# Minibinder design against a Saccharospirillaceae heme-degrading domain protein

The starting design was a 65-residue, three-helix minibinder, modelled against a heme-degrading domain-containing protein from Saccharospirillaceae. All structures and binding effects here came from computation, not experiment.

Target sequence: MNPDIVSLDTLLKQESDLQFTQFDHTTGWALGELLHQRALQKQVALVIEVFAFQQVIYRVATAGAQPEQHHWVERKRASVLRFGHSTYFLGQSHAARGKVFEEKDYIDARVYAGHGGGFPLRLRNMGVIGAVTVSGLPQEEDHQWVVDALTTLLG

Starting design: MITFEDLLQHPEVKALLAEVREANGAGKDGKGPFRARIKALMKLIRKLIREDQNRNRKSRHDDRR

Modelled complex:
């Protein structure tokens, strides 16, 4: 039984469609700011990170964010950078097969997460160059906020 | 108070978003530099947020008659 087959195809299509042709520190900063401003205006407690070129470009926590959410962001980032997929796809694709991403014998659950909120930053001609990651909402909403911000910039 | 969705539907924001997306789709050979459009977009968003905040503050003070 696989009720999420169409949903998984949608998640992969997001990753295929939401690619940059150019990306520098200014782009990363702007992506972080879009998420930040939305969180401020909606009064959401969120940790936001844009990581690219092997460094943090943007990291912020809004009022009410908890230290554990920074740990979630780092684990989601690690999964995106290692596996090249959104963390929602990683979790949902394993669940569709009756598996749990973090229970694989080669996955250290202290380091990686398969829960929505991390998304690969891709350049069409180079592949994955980083990750944009949030933590603080239910995982489906964490994922959608990242997709919304990328869609805002990329269409 | 302006919502984030209302902000994204603002005519000037929509025009700049279209330019950002066009520059991304055209790659390095597109019209105007992608970076410059990104900067202009964020400047406009911050400006509109600030103006909305100022409007709400002035409205409260003007009710003191």
């Amino acid at each position: 039984m696989n009720p999420d087959i169409v949903s998984l195809d949608t998640l992969l299509k997001q990753e295929s469609d939401l690619q940059f042709t150019q990306f520098d520190h200014t782009t990363g900063w702007a992506l972080g700011e879009l998420l930040h401003q939305r969180a401020l205006q909606k009064q959401v407690a969120l940790v936001i990170e844009v990581f690219a070129f092997q460094q943090v470009i943007y990291r912020v926590a809004t009022a009410g964010a908890q230290p554990e959410q920074h740990h979630w962001v780092e684990r989601k980032r690690a999964s995106v950078l290692r596996f090249g997929h959104s963390t929602y796809f990683l979790g949902q694709s394993h669940a569709a097969r009756g598996k749990v991403f973090e229970e694989k014998d080669y996955i250290d659950a202290r380091v990686y997460a398969g829960h929505g909120g991390g998304f690969p930053l891709r350049l069409r001609n180079m592949g994955v160059i980083g990750a944009v990651t949030v933590s603080g909402l239910p995982q489906e909403e964490d994922h959608q906020w990242v997709v919304d911000a990328l869609t805002t910039l990329l269409g | 108070m302006i919502t984030f969705e209302d902000l994204l539907q603002h005519p000037e924001v929509k025009a700049l978003l279209a330019e950002v997306r066009e520059a991304n789709g055209a790659g390095k050979d597109g019209k105007g530099p992608f970076r410059a459009r990104i900067k202009a977009l964020m400047k406009l968003i911050r400006k509109l947020i600030r103006e909305d905040q100022n409007r709400n503050r002035k409205s409260r003070h003007d009710d003191r008659r």

The binder's third helix lay along the target helix that runs from T26 to Q41. Its second helix and the following loop met the target's C-terminal end and Q19–Q22 loop, while its first helix reached target R38.

Each candidate was made from the best design so far, the incumbent, and compared with it. Mutated positions always belong to the binder.

## 1. F34Y+M42D+R46H

F34 rested on target F20, Q22 and T27, and M42 on target W29, A30, E33 and L34. R46 grazed target W29. The candidate was far less likely to bind, by the model, and had no reliable pose. Aspartate probably suited neither that largely nonpolar patch nor the acidic target E33.

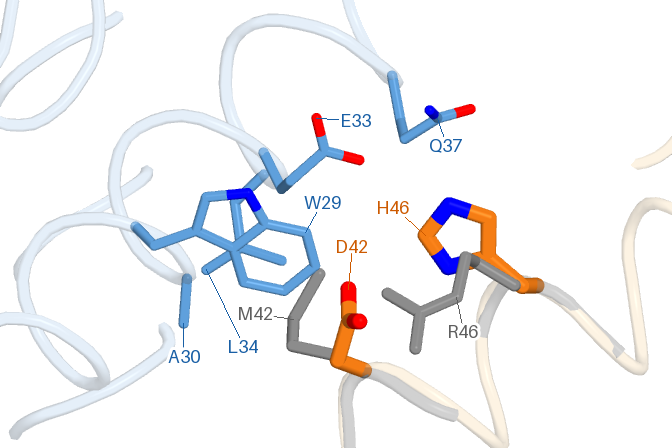
M42D and R46H overlaid on the incumbent's pose near target W29 and E33, with old side chains gray, new ones orange and target residues blue. Each close-up shows one of several predicted models, with close polar atoms joined by dashes; only those that persist from model to model count as bonds in the text.

## 2. F4Q+R21F

F4 leaned on target R38. R21 hydrogen-bonded to the backbone of target T152 and lay against target L154 and G155. The pair was computed to be highly unfavorable, leaving the placement uncertain. A phenylalanine side chain cannot make that hydrogen bond, which may have contributed.

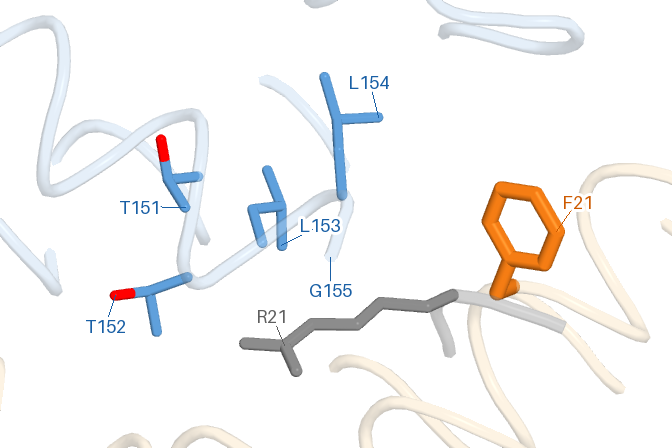
R21F beside target T151–G155.

## 3. F4W+G27H+I49Y

F4 touched target R38, the G27 backbone hydrogen-bonded to target Q22, and I49 sat on target Q37 and Q41. Binding became much less likely in the model, with no dependable pose. All three replacements were larger, so crowding was plausible.

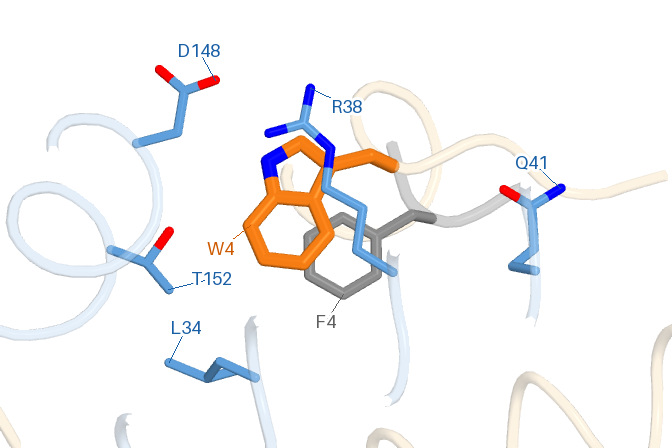
F4W near target L34, R38 and Q41.

## 4. R21L+F34H

These mutations replaced the arginine bonded to target T152 and the ring against target F20, Q22 and T27. The computed effect was strongly unfavorable, and no convincing complex formed. Losing a hydrogen-bond donor at 21, or gaining polarity at 34, could have been responsible.

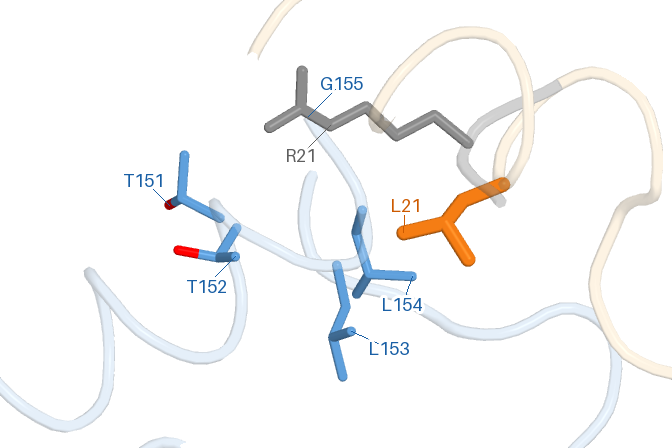
R21L overlaid on the incumbent's pose beside target T151–G155.

## 5. L17F+F34Y+R35K

L17 contacted target T152, and F34 the patch around target F20. R35 formed a salt bridge with target D24 and touched target T26. The model rated binding far less likely and could not place the candidate reliably. Even these conservative swaps may have upset a close fit.

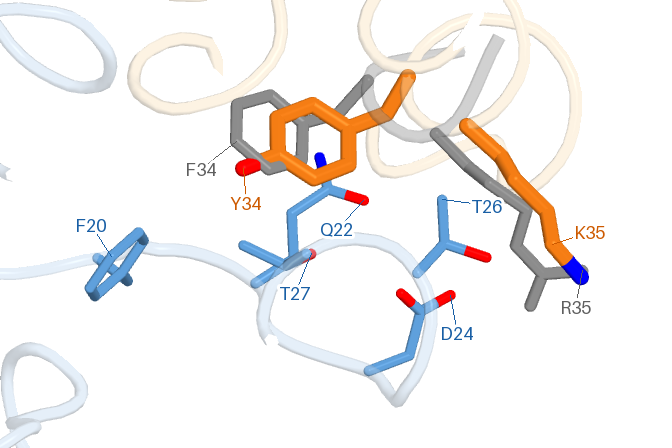
F34Y and R35K near target F20, D24 and T26.

## 6. L7F+L8Y+R35N

L7 and L8 only brushed target Q41 and T152, respectively, while R35 paired with target D24. This combination was computed to be unfavorable. F7 reached target L34, Y8 rested on target T152, N35 hydrogen-bonded to target Q22, and binder I38 met target T26. These gains apparently did not offset losing the salt bridge and binder M42's contact with target L34.

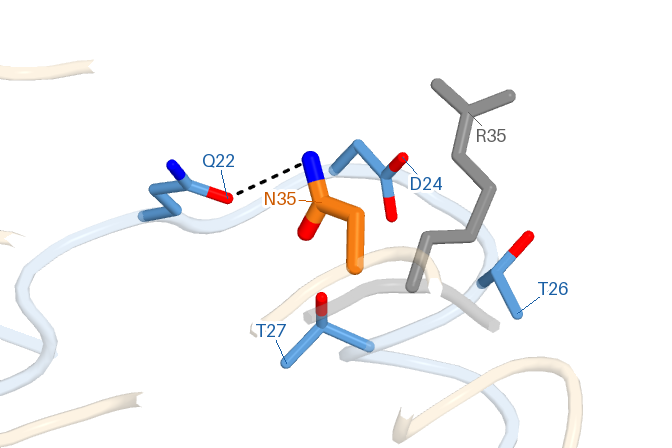
R35N near target Q22, D24 and T26.

## 7. L17K+R35L+K39M

L17 lay on target T152, R35 bridged to target D24, and both R35 and K39 touched target T26. By the model, the candidate was much less likely to bind, with no trustworthy pose. Removing positive charge near target D24 and adding it at a nonpolar contact may both have hurt.

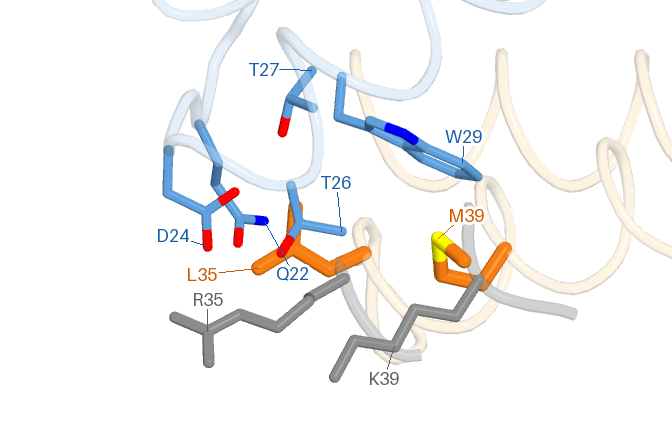
R35L and K39M near target D24 and T26.

## 8. L17N+I49L

L17 met target T152, and I49 met target Q37 and Q41. Together the mutations were computed to be very unfavorable, and the pose was unresolved. Asparagine perhaps removed useful nonpolar surface, though leucine's different branching could also have mattered.

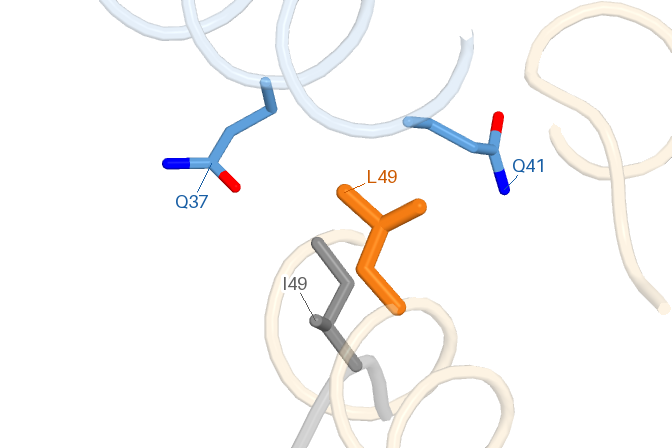
I49L beside target Q37 and Q41.

## 9. L8Y+I49E

L8 skimmed target T152, while I49 rested against target Q37 and Q41. The modelled likelihood of binding fell sharply, and no credible pose emerged. L8Y had been compatible with a pose in candidate 6, so suspicion fell more on the charge at 49.

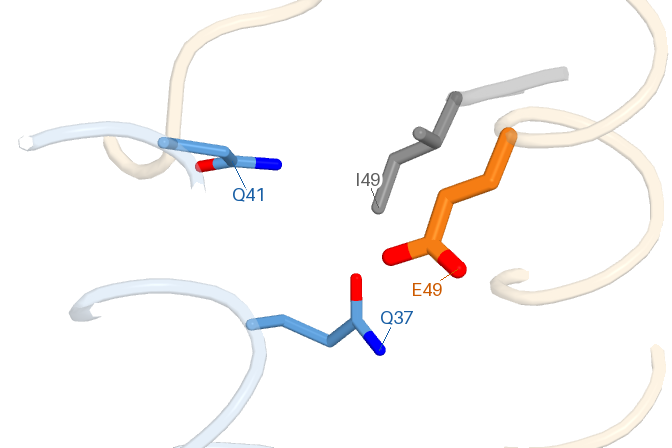
I49E beside target Q37 and Q41.

## 10. K28G+F34K+R35A

K28 grazed target Q22, F34 covered target F20, Q22 and T27, and R35 paired with target D24. The set was computed to be heavily unfavorable, without a reliable placement. Giving up an aromatic contact and the neighboring salt bridge was probably too costly.

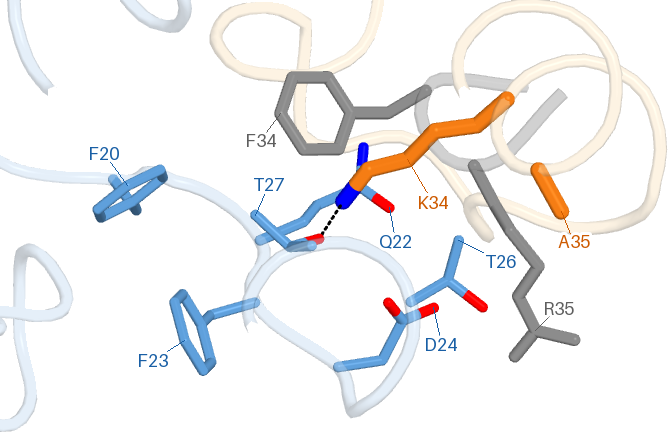
F34K and R35A near target F20, Q22, D24 and T27.

## 11. V20Y+N24T+K39S

V20 lightly touched target L153, and K39 lay on target T26. N24 hydrogen-bonded to target Q19 and T21 and contacted target F20 and L154. Binding was far less likely in the model, which settled on no pose. Threonine may have been unable to reproduce the amide's hydrogen bonds.

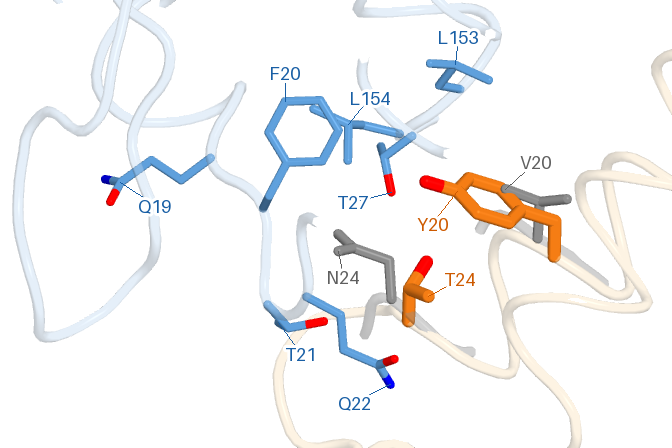
N24T and V20Y near target Q19–Q22, L153 and L154.

## 12. F4K+K28Y+R46L

F4 sat against target R38, while K28 and R46 made glancing contact with target Q22 and W29, respectively. The computation judged this very unfavorable and yielded no firm pose. Repulsion between the new lysine and target R38 was one possible cause.

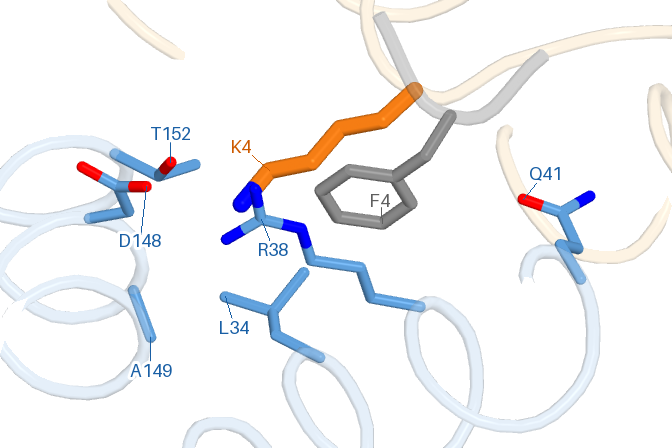
F4K overlaid on the incumbent's pose near target L34, R38 and D148.

## 13. N24H+F34T+K39Q

N24 bonded to target Q19 and T21, F34 rested by target F20, and K39 touched target T26. This candidate was much less likely to bind, by the model, and its position was uncertain. Disturbing two contacts with the same target loop may explain it.

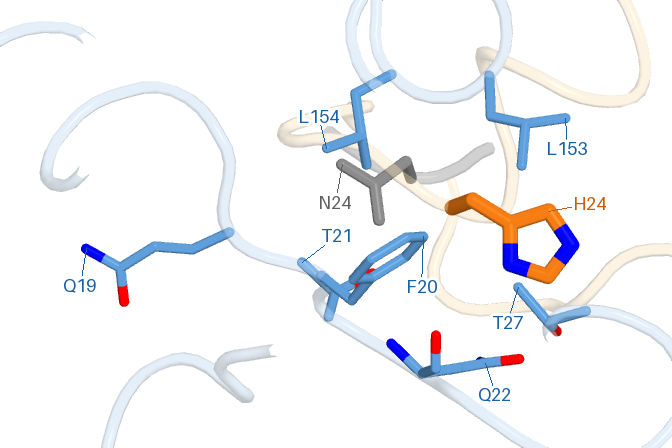
N24H near target Q19–Q22 and L154.

## 14. L41F+M42I+I49V

L41 just reached target L153, M42 lay on target W29, A30, E33 and L34, and I49 touched target Q37 and Q41. The trio was computed to be favorable and became the incumbent.

F41 spanned target L34 and L153, I42 kept methionine's partners, and V49 retained only target Q41. Binder F4 gained contact with target L34 and a backbone hydrogen bond to target Q41. The binder's A23 backbone bonded to target Q22, while N24 lost its bond to target Q19. Fuller nonpolar packing plausibly helped, though no mutation was tested alone.

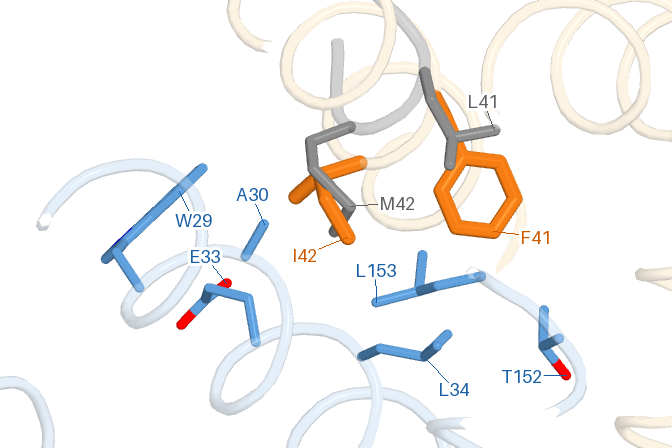
M42I and L41F near target W29, A30, L34 and L153.

## 15. K28P+Q53L

K28 now had no lasting target contact, and Q53 only brushed target L40. The model found this candidate more likely to bind, so both mutations were kept. P28 settled on target T21 and L53 on target L40, although the bond from binder A23 to target Q22 disappeared. Extra nonpolar contact, or a loop stiffened by proline, may have contributed.

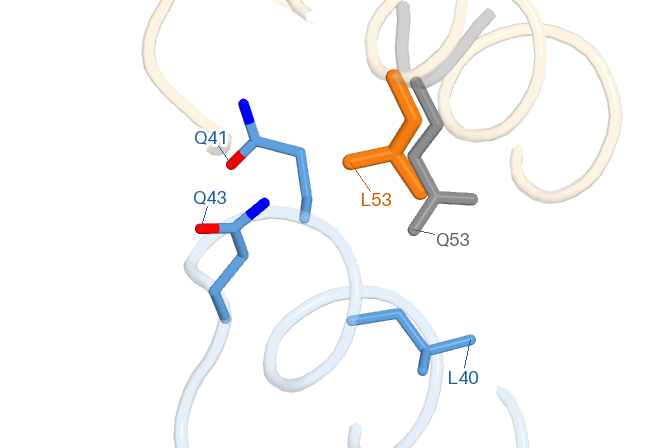
Q53L beside target L40, Q41 and Q43.

## 16. N24Q+K31R+R50K

N24 hydrogen-bonded to target T21 and touched target L154, whereas K31 and R50 had no persistent target partners. Computed binding was essentially unchanged, and the incumbent stayed. Q24 kept the T21 bonds and also reached target F20 and Q22, while R31 and K50 stayed clear. Binder A23 and P28 engaged target Q22, but L53 left target L40. The gains and losses may have cancelled.

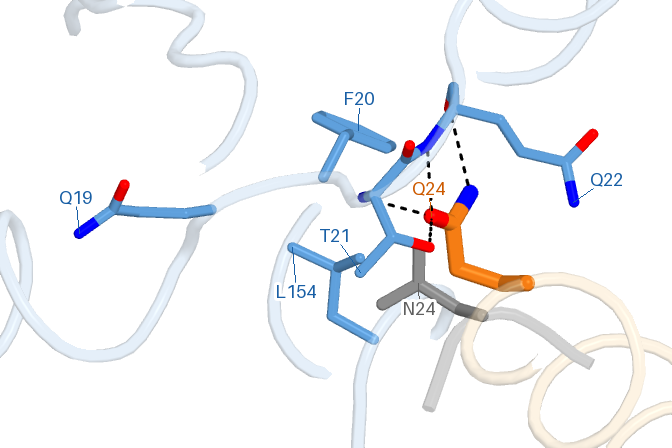
N24Q near target Q19–Q22 and L154.

## 17. A23N+I42K+V49N

A23 grazed target T21 and Q22, I42 covered target W29, A30, E33 and L34, and V49 touched target Q41. The outcome was computed to be strongly unfavorable, with no dependable pose. As in candidate 1, a charge at 42 probably clashed with its largely nonpolar surroundings.

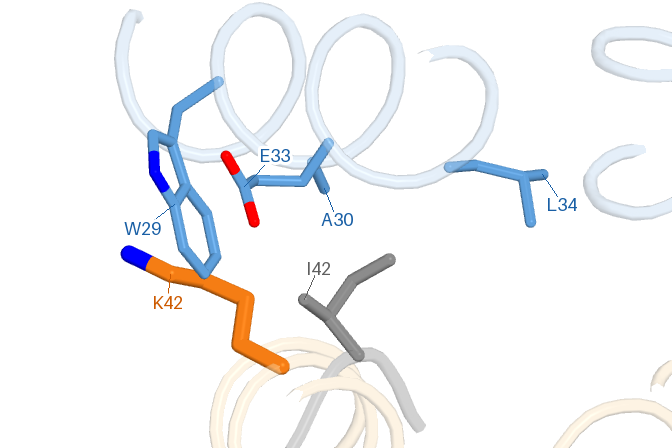
I42K overlaid on the incumbent's pose near target W29, A30, E33 and L34.

## 18. R21Q+G25R+I38L

R21 bonded to the target T152 backbone, G25 had no regular target contact, and I38 rested on target A30 and L153. Binding became more likely, by the model, and all three mutations were carried forward. Q21 preserved the hydrogen bond and the contacts with target L154 and G155, and L38 additionally reached target T27. R25 made no lasting contact, but replacing glycine may have steadied its helix.

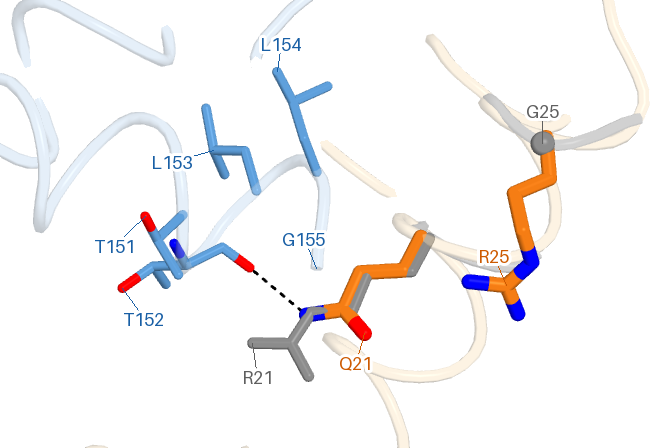
R21Q and G25R near target T151–G155.

## 19. L8I+N24Q+P28G

L8 now lay on target T152, N24 bonded to target T21, and P28 lightly touched target T21 and Q22. These mutations were computed to be unfavorable and were dropped. I8 only grazed target T152, G28 only brushed target Q22, and binder L38 lost target L153. Q24 bonded as in candidate 16, so looser packing or a more flexible loop seemed likelier causes.

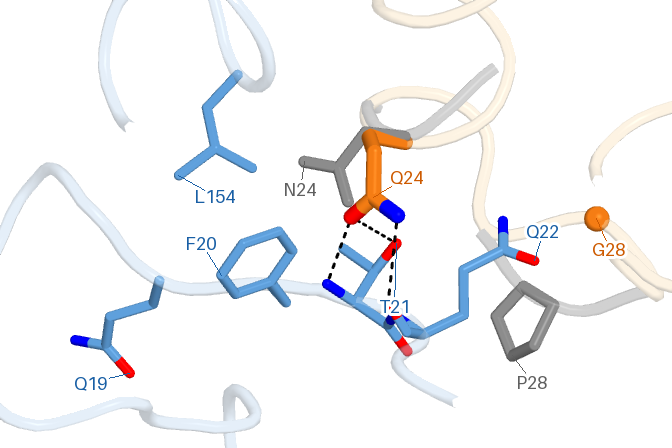
N24Q and P28G near target Q19–Q22 and L154.

## The resulting design

Candidate 18 was the best overall, carrying R21Q+G25R+K28P+I38L+L41F+M42I+I49V+Q53L. By the model, it was far more likely to bind than the starting design, and its interface was predicted with confidence.

Final design: MITFEDLLQHPEVKALLAEVQEANRAGPDGKGPFRARLKAFIKLIRKLVREDLNRNRKSRHDDRR

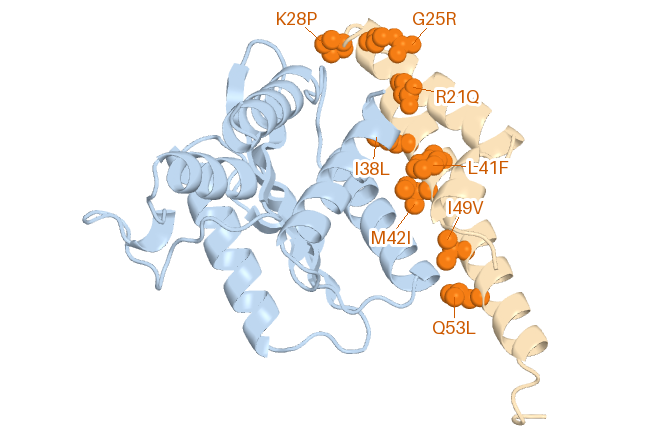
The final complex, with the target pale blue, the binder pale orange and side chains that differ from the start as orange spheres.

## What the predictions favored

Mutations always came in groups, so preferences at single positions remain inferences. The predictions favored a nonpolar core of binder L38, F41 and I42 over target W29, A30, L34 and L153. Flanking it were binder F4 against target L34 and R38, F34 against target F20, L17 on target T152, and a compact V49 by target Q41.

Around the rim they favored polar side chains: a hydrogen-bond donor at binder 21 for the target T152 backbone, an amide at 24 for target T21, and arginine at 35 near target D24 and T26. In the final model, binder E5 and R46 also formed salt bridges with target R38 and E33, respectively.

The predictions argued against charge at binder 42, polar or bulky residues at 49, and purely nonpolar ones at 21. Every candidate that replaced binder F4, L17, F34 or R35 was also computed to be unfavorable.